Side-chain swaps in a nanobody modelled against a HEPN domain protein

A lysine near the end of a helix was the most distinctive residue of the site, a long, positively charged side chain beside a leucine and an aspartate, with loops nearby. It belonged to a HEPN domain-containing protein from Lachnospiraceae, the target of a nanobody of 113 residues. All structures and outcomes were computed rather than measured, with effects on binding inferred from how well each predicted interface scored.

Target sequence: MQRIDPERKNHIQEGFILVQPTLLAIAKADLITAERLVDSDNKYIKHQAAYMTQQSIEKTLKYLIDLKTGSQPWGHDLEKLIRLAKSSGILIPETIDKHKTLYSSWEAVTRYYPQAIIRRDMIQKAITATKDWHYRLKNEGIK

Starting nanobody: DVQLQASGGGSVQAGGSLRLSCVASQNLSDSVHVGWYRQVPGSQRERVALIRSRRIDYAGSVEGRFTISRDNAKNSIYLQMNNLKPEDSAVYYCRALDNNNYWGQGTQVTVSS

Modelled complex:
Amino acid sequence: MQRIDPERKNHIQEGFILVQPTLLAIAKADLITAERLVDSDNKYIKHQAAYMTQQSIEKTLKYLIDLKTGSQPWGHDLEKLIRLAKSSGILIPETIDKHKTLYSSWEAVTRYYPQAIIRRDMIQKAITATKDWHYRLKNEGIK
Amino acid sequence: DVQLQASGGGSVQAGGSLRLSCVASQNLSDSVHVGWYRQVPGSQRERVALIRSRRIDYAGSVEGRFTISRDNAKNSIYLQMNNLKPEDSAVYYCRALDNNNYWGQGTQVTVSS
Repeated sequence: MQRIDPERKNHIQEGFILVQPTLLAIAKADLITAERLVDSDNKYIKHQAAYMTQQSIEKTLKYLIDLKTGSQPWGHDLEKLIRLAKSSGILIPETIDKHKTLYSSWEAVTRYYPQAIIRRDMIQKAITATKDWHYRLKNEGIK
Repeated sequence: DVQLQASGGGSVQAGGSLRLSCVASQNLSDSVHVGWYRQVPGSQRERVALIRSRRIDYAGSVEGRFTISRDNAKNSIYLQMNNLKPEDSAVYYCRALDNNNYWGQGTQVTVSS
């Protein structure tokens, strides 16, 4: 769902500028979406839950790297993003680090693997780990 | 719709001091993350100092020499830079983060030997 209320990015003289949300704010919204989809009986909707979970992790990593460096990294490969985050001194939750290859693959599942079966419990495990991560970041003053 | 205006850069001899200022066009609540980043041409930008709620993070290379502060009554963020070294030469950018991401324009700091 798009929250672009005003139509105009170019109306600065009207004091009406579309403010861009942080990646962490979007990552939290992506995770909420994943939570709403993960219990579906429909295989393709569960694929979307996995995708949204991957997106949440990706954006969280990009935000934390950006917070440390002032630059947002590119790409969807969680393994590369996790390596960069670690080299910047960012702690990665054990579950996410352990399953980074699997979670990274969820970015393309709908397009390239429509016949794949992704188990609900694997998606829920990633959702829970990411939700705990967001909670811990909030407690550390990272919003 | 927050605009940040950075100032206070300049040239100084090693061992000297400068104070950078960053004025926001709107009130910055205490919950907003505010900070200074710097970039040398050909290098990636790096965090210098960041205020996160009740915590302050400094880059190791500036700890003990630089002090970040904020004055919410003046919508301002400051970086006091003492005992400056040539390696502190860079363009310094202020930043404000809440649900939204704002950058100031840079201000050049040049420290000569």

Residues were numbered sequentially along each chain, without an antibody numbering scheme. In the starting model, the nanobody's framework lay along target residues Leu67 to Gly70, bringing its Arg47 near the like charge of that lysine, Lys68. CDR1 and CDR2 reached the target's C-terminal residues, Glu140 to Lys143, while CDR3 met Thr22, Tyr63 and Asp66. Every swap was made in the nanobody, and each variant was built on and compared with the current lead, initially the starting design.

The first variant, p.His33Arg, replaced a CDR1 histidine that rested against the target's Lys143 and hydrogen-bonded to the backbone of Gly141 and Lys143. The swap was predicted to be neutral and was not kept. The nanobody adopted a different pose, with Arg33 bonding to the target backbone at Leu67 and Lys68 and lying along Lys68. One set of polar contacts had apparently been traded for another of similar worth.

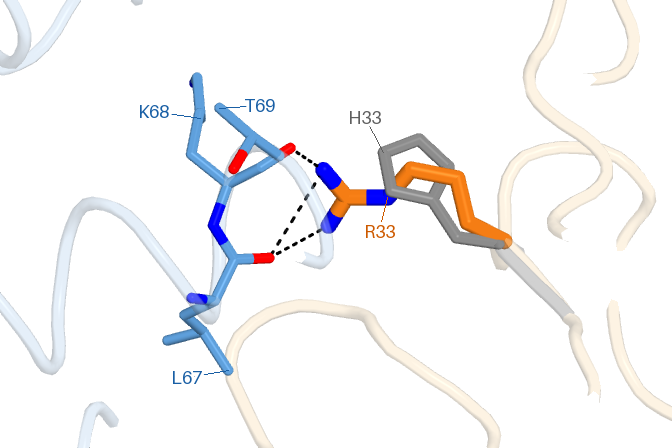
The p.His33Arg swap near target Leu67, Lys68 and Thr69, with the old binder laid onto the new pose; in close-ups the old side chain is gray, the new one orange and target residues blue. The close-ups each come from a single predicted structure, whose polar contacts are dashed; the discussion ignores those that don't recur across predictions.

The next variant combined p.His33Asp with p.Leu97Ser and p.Asn101Leu in CDR3, where Leu97 had leaned on the target's Tyr63 and Asn101 had only grazed Gln20. It ranked lower. No reliable pose emerged, so neither new contacts nor individual blame could be assigned.

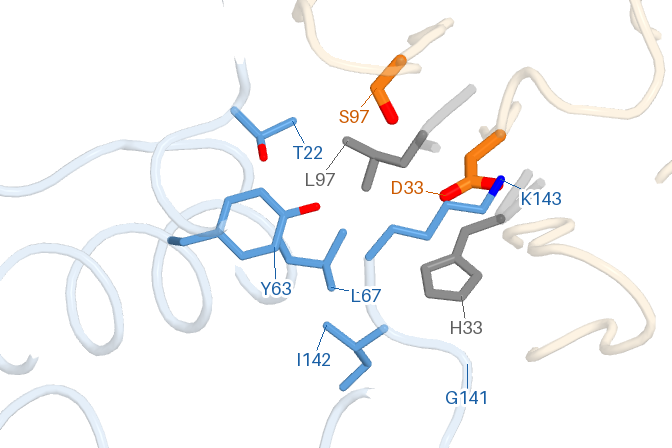
The p.His33Asp and p.Leu97Ser swaps with target Thr22, Tyr63, Leu67 and Gly141 to Lys143.

Another combination joined p.His33Ile, p.Asn99Gly and p.Asn101Asp. Besides the histidine and the peripheral Asn101, it altered Asn99, whose main chain was hydrogen-bonded to that of the target's Thr22. A large gain was predicted, and this variant became the current lead. In a shifted pose, Ile33 settled against the target's Ile142, Gly99 added a backbone hydrogen bond to Thr22, and Asp101 paired main chains with Gln20, despite lying near the like-charged Asp66. The nanobody's Ser31 gained a bond to Lys143, while Arg47 lost its backbone bond with Lys68. Nonpolar contact and a closer fit of CDR3 plausibly contributed, but no swap could be credited alone.

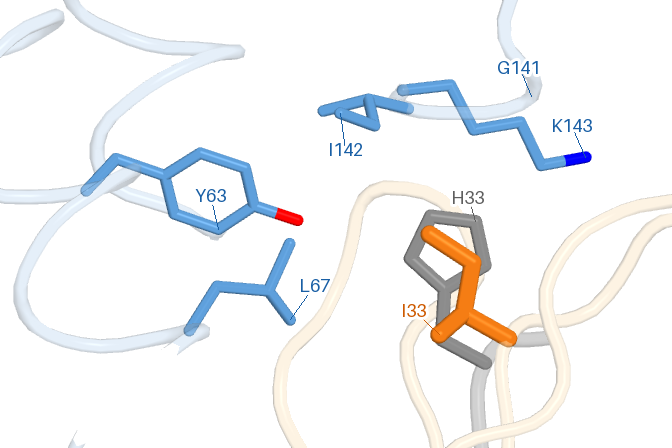
The p.His33Ile swap with target Tyr63, Leu67 and Gly141 to Lys143.

In CDR2, p.Arg52Tyr replaced an arginine that touched the target's Ile142 and bonded to the backbone of Glu140. The swap was expected to enhance affinity and was carried forward. Tyr52 kept the Ile142 contact and hydrogen-bonded to Lys68. In the framework, Arg45 and Arg47 gained bonds involving the backbone along target Lys68, Thr69 and Ser71, and Arg47 no longer crowded the lysine's charge, although Tyr37 lost touch with Thr69. An uncharged ring with a hydroxyl probably suited a position between a nonpolar residue and a positive one.

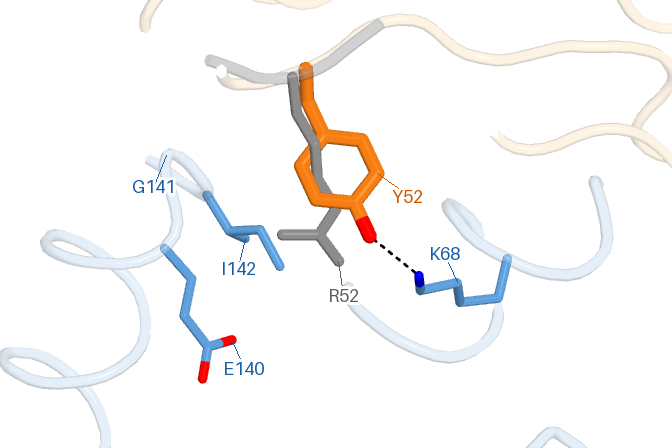
The p.Arg52Tyr swap with target Lys68 and Glu140 to Ile142.

The swap p.Asn100Gly removed a CDR3 side chain that lay against the target's Val19. Predicted binding was greatly reduced. Gly100 merely brushed Gln20, Pro21 and Thr22, and the neighbouring Gly99 lost its added bond to Thr22. Uncovering Val19 was a likely cost, and consecutive glycines may also have loosened the loop.

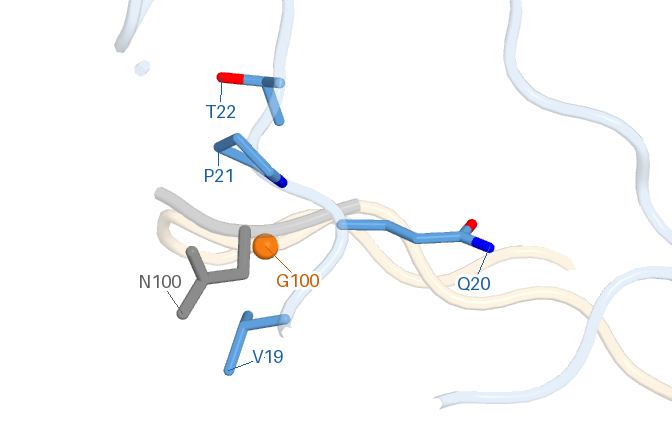
The p.Asn100Gly swap with target Val19 to Thr22.

At the same position, p.Asn100Leu put a nonpolar side chain in place of the amide beside Val19. Predicted binding was essentially unchanged, and Asn100 stayed. Leu100 contacted both Val19 and Pro21, while Gly99 again lost its added bond. That loss therefore seemed insufficient to explain the glycine result, and having a side chain against Val19 appeared to matter more than its polarity.

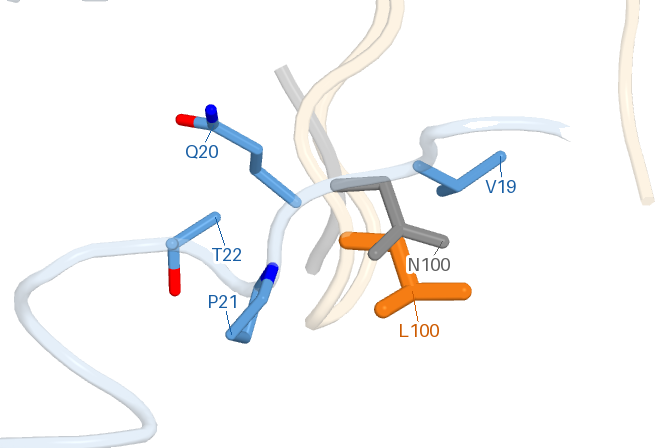
The p.Asn100Leu swap with target Val19 to Thr22.

With p.Leu97Asp, a carboxylate replaced the leucine nestled against the target's Thr22 and Tyr63. The swap was predicted to be strongly deleterious. The complex could not be modelled with confidence, but burying a charge against an aromatic ring would be costly. The earlier variant containing Ser97 was consistent with a need for nonpolar bulk here.

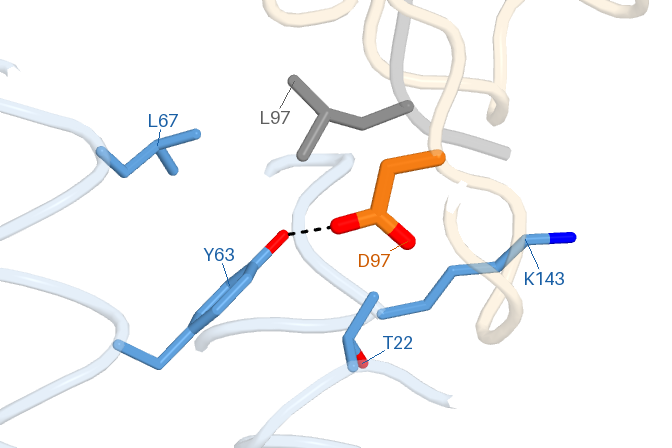
The p.Leu97Asp swap with target Thr22, Tyr63, Leu67 and Lys143.

The following variant comprised p.Tyr52Arg, p.Gly99Asp and p.Asn100Phe, at residues that had engaged the target's Lys68 and Ile142, Thr22, and Val19, respectively. A loss was predicted. Phe100 spread over Val19 to Pro21, and Asp99 retained only the main-chain pairing with Thr22. Arg52 returned to Glu140, the framework bonds that had arrived with tyrosine disappeared, and Arg47 again approached the charge of Lys68. The reversion probably explained part of the loss, leaving the effects of the CDR3 swaps unresolved.

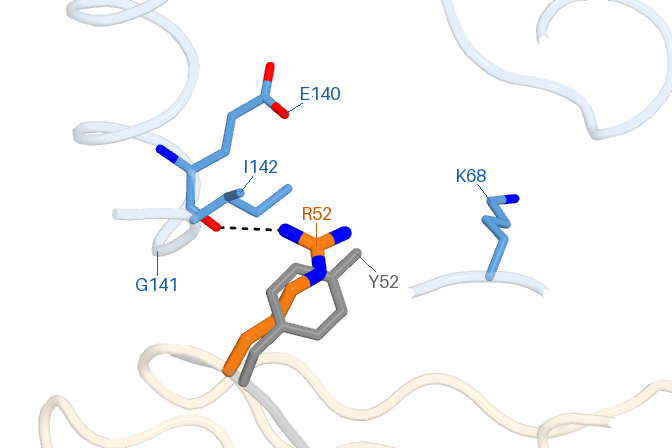
The p.Tyr52Arg swap with target Lys68 and Glu140 to Ile142.

The swap p.Arg95Tyr altered the CDR3 arginine that formed a salt bridge with the target's Asp66. This variant ranked far lower. Its placement was too uncertain to reveal contacts, but tyrosine could not supply a positive charge, which suggested that the salt bridge anchored the complex.

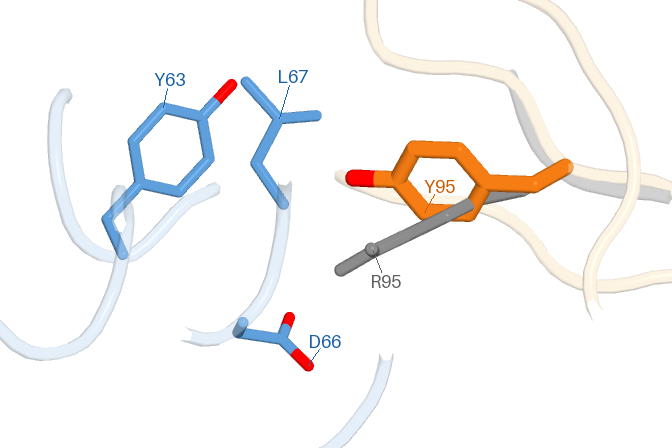
The p.Arg95Tyr swap with target Tyr63, Asp66 and Leu67, the variant laid onto the earlier design's pose.

In CDR2, p.Asp57Glu lengthened an acidic side chain already salt-bridged to the target's Lys68. It was predicted to be beneficial and gave the new current lead. Glu57 preserved the bridge and also lay against the lysine. The extra methylene presumably added close contact without sacrificing the charge pair.

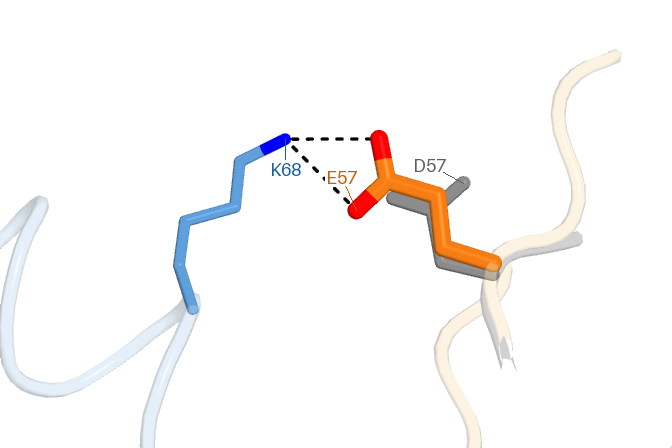
The p.Asp57Glu swap with target Lys68.

The swaps p.Ser31Arg, p.Leu50Phe and p.Tyr52Thr were made together. Ser31 had bonded to the target's Lys143, Leu50 had rested on Leu67, and Tyr52 had spanned Lys68 and Ile142. The combination was expected to reduce affinity sharply. The pose moved, none of the new residues held a consistent contact, and Leu97 left Tyr63. Repulsion from Lys143, excess bulk at Leu67 and the short reach of threonine were all possible causes.

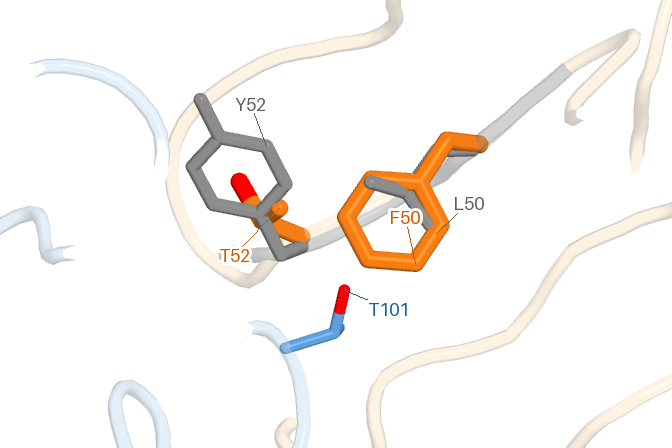
The p.Tyr52Thr and p.Leu50Phe swaps with the target's Thr101, the old binder laid onto the new pose.

Next came p.Ile33Leu, p.Gly99Arg and p.Asp101Asn, affecting the isoleucine against the target's Ile142 and the CDR3 residues bonded to Thr22 and Gln20. The predicted loss was large. Leu33 touched Leu67 and Gly141 as well as Ile142, and both main-chain pairings survived, but Arg99 lacked the added bond to Thr22 and Asn101 no longer lay against that residue. These modest differences did not readily explain so large a loss. Removing the negative charge near Asp66 brought no evident rescue.

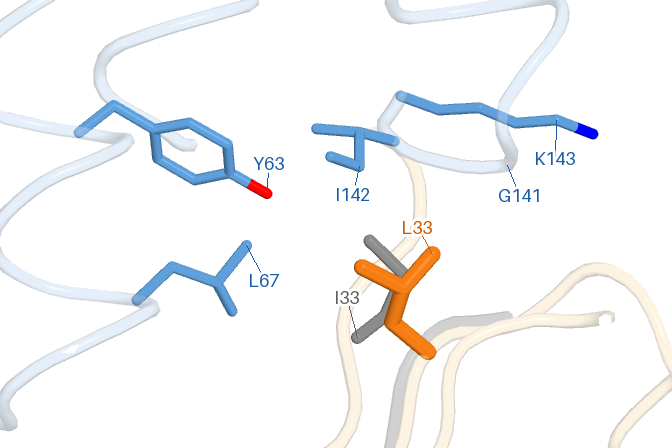
The p.Ile33Leu swap with target Tyr63, Leu67 and Gly141 to Lys143.

A further variant carried p.Ser31Pro, p.Asp98Gln and p.Asp101Thr. Ser31 had bonded to the target's Lys143, Asp98 had skimmed it, and Asp101 had engaged Gln20 and Thr22. Predicted binding was reduced. In an altered pose, Pro31 and Gln98 made only glancing contacts and Thr101 had no lasting partner. Ile33 slid from Ile142 to Leu67, and framework bonds to Lys68 and Ser71 were lost. New contacts from the nanobody's Val32 to Lys143 and Tyr37 to Thr69 apparently did not compensate.

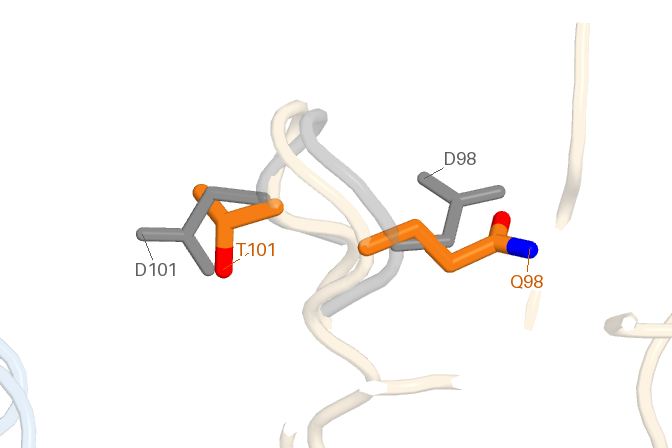
The p.Asp101Thr and p.Asp98Gln swaps, with the old binder laid onto the new pose and no target residue close enough to be drawn.

The single swap p.Leu50Gln introduced an amide where leucine had met the target's Leu67. It was predicted to be highly deleterious. Gln50 still touched Leu67, but Tyr52 lost its bond to Lys68, Leu97 parted from Tyr63, and Arg47 neared the lysine's charge. A polar group at this hydrophobic contact seemed to unsettle the surrounding interface.

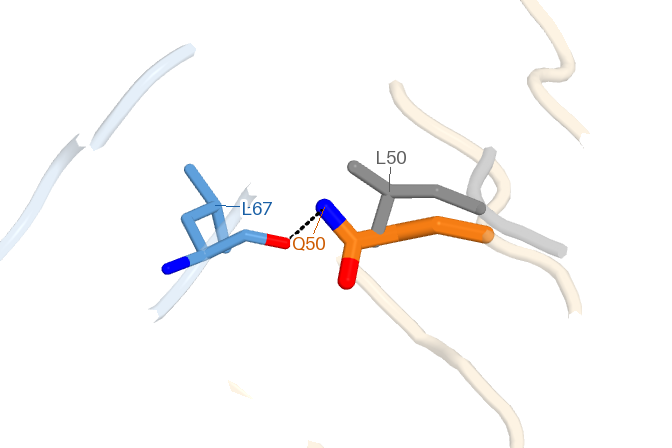
The p.Leu50Gln swap with target Leu67.

Together, p.Ser31Gly, p.Tyr52Ser and p.Arg95Gln replaced the partners of target Lys143, of Lys68 and Ile142, and of Asp66, respectively. The variant ranked much lower, and no dependable pose was found. Loss of the salt bridge and the aromatic ring would fit the earlier single swaps, although their shares could not be separated.

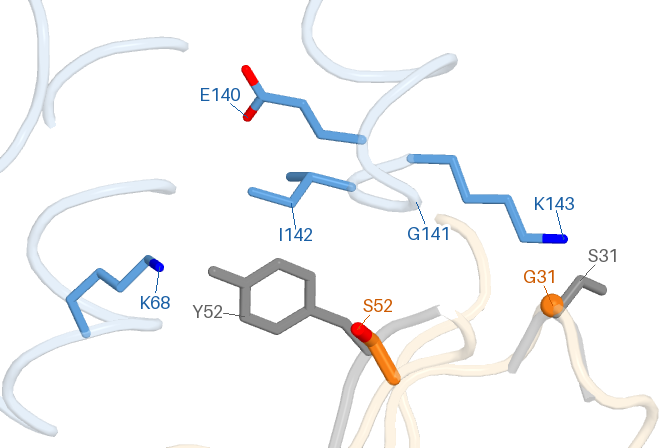
The p.Tyr52Ser and p.Ser31Gly swaps with target Lys68 and Glu140 to Lys143, the variant laid onto the earlier design's pose.

The combination of p.Ser53Phe, p.Glu57Asn and p.Asp101Glu changed a CDR2 serine at the fringe of the target's Glu140 and Gly141, the glutamate bridged to Lys68, and the aspartate beside Gln20 and Thr22. Predicted binding was markedly reduced. The pose shifted, with Phe53 lying on Glu140 and Gly141 and Glu101 still paired with Gln20 but off Thr22. Asn57 had no stable contact, and the links from Ile33 to Ile142, Tyr52 to Lys68 and Leu97 to Tyr63 were lost. Breaking the salt bridge was a plausible cause, but it was not tested alone.

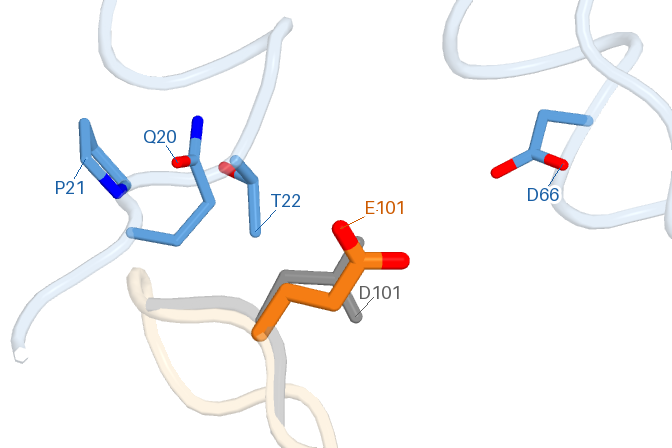
The p.Asp101Glu swap with target Gln20 to Thr22 and Asp66.

The best design overall thus carried p.His33Ile, p.Arg52Tyr, p.Asp57Glu, p.Asn99Gly and p.Asn101Asp. It ranked far higher than the starting nanobody, and its interface was predicted with confidence.

Final nanobody: DVQLQASGGGSVQAGGSLRLSCVASQNLSDSVIVGWYRQVPGSQRERVALIYSRRIEYAGSVEGRFTISRDNAKNSIYLQMNNLKPEDSAVYYCRALDGNDYWGQGTQVTVSS

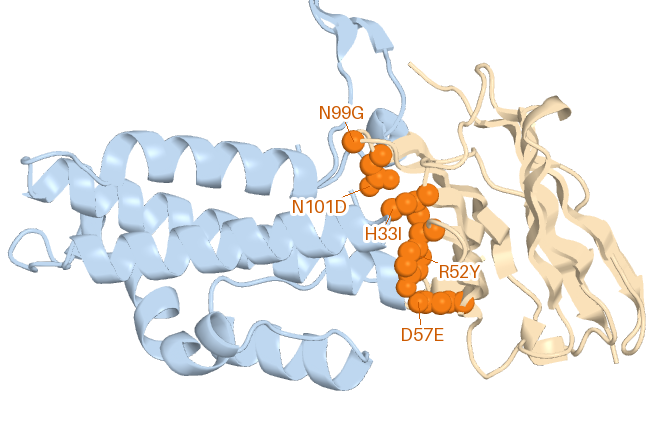
The whole final complex, with the target pale blue, the binder pale orange and side chains that differ from the start as orange spheres.

Overall, the predictions favored a binder that met the charges of the target helix and covered the nonpolar residues nearby. Target Asp66 was best served by arginine at binder position 95, and Lys68 by glutamate at 57 together with tyrosine at 52, which also reached Ile142. Leucines at 50 and 97 suited target Leu67 and Tyr63, and Val19 called for a side chain at 100, whether asparagine or leucine. Binder Ile33, Gly99 and Asp101 were favored as a set, meeting Ile142 and the Gln20 to Thr22 loop. The predictions argued against polar or charged replacements for the leucines, glycine at 100, arginine at 52 and loss of either salt bridge, and they did not reward added contact at the edges when these central interactions were given up.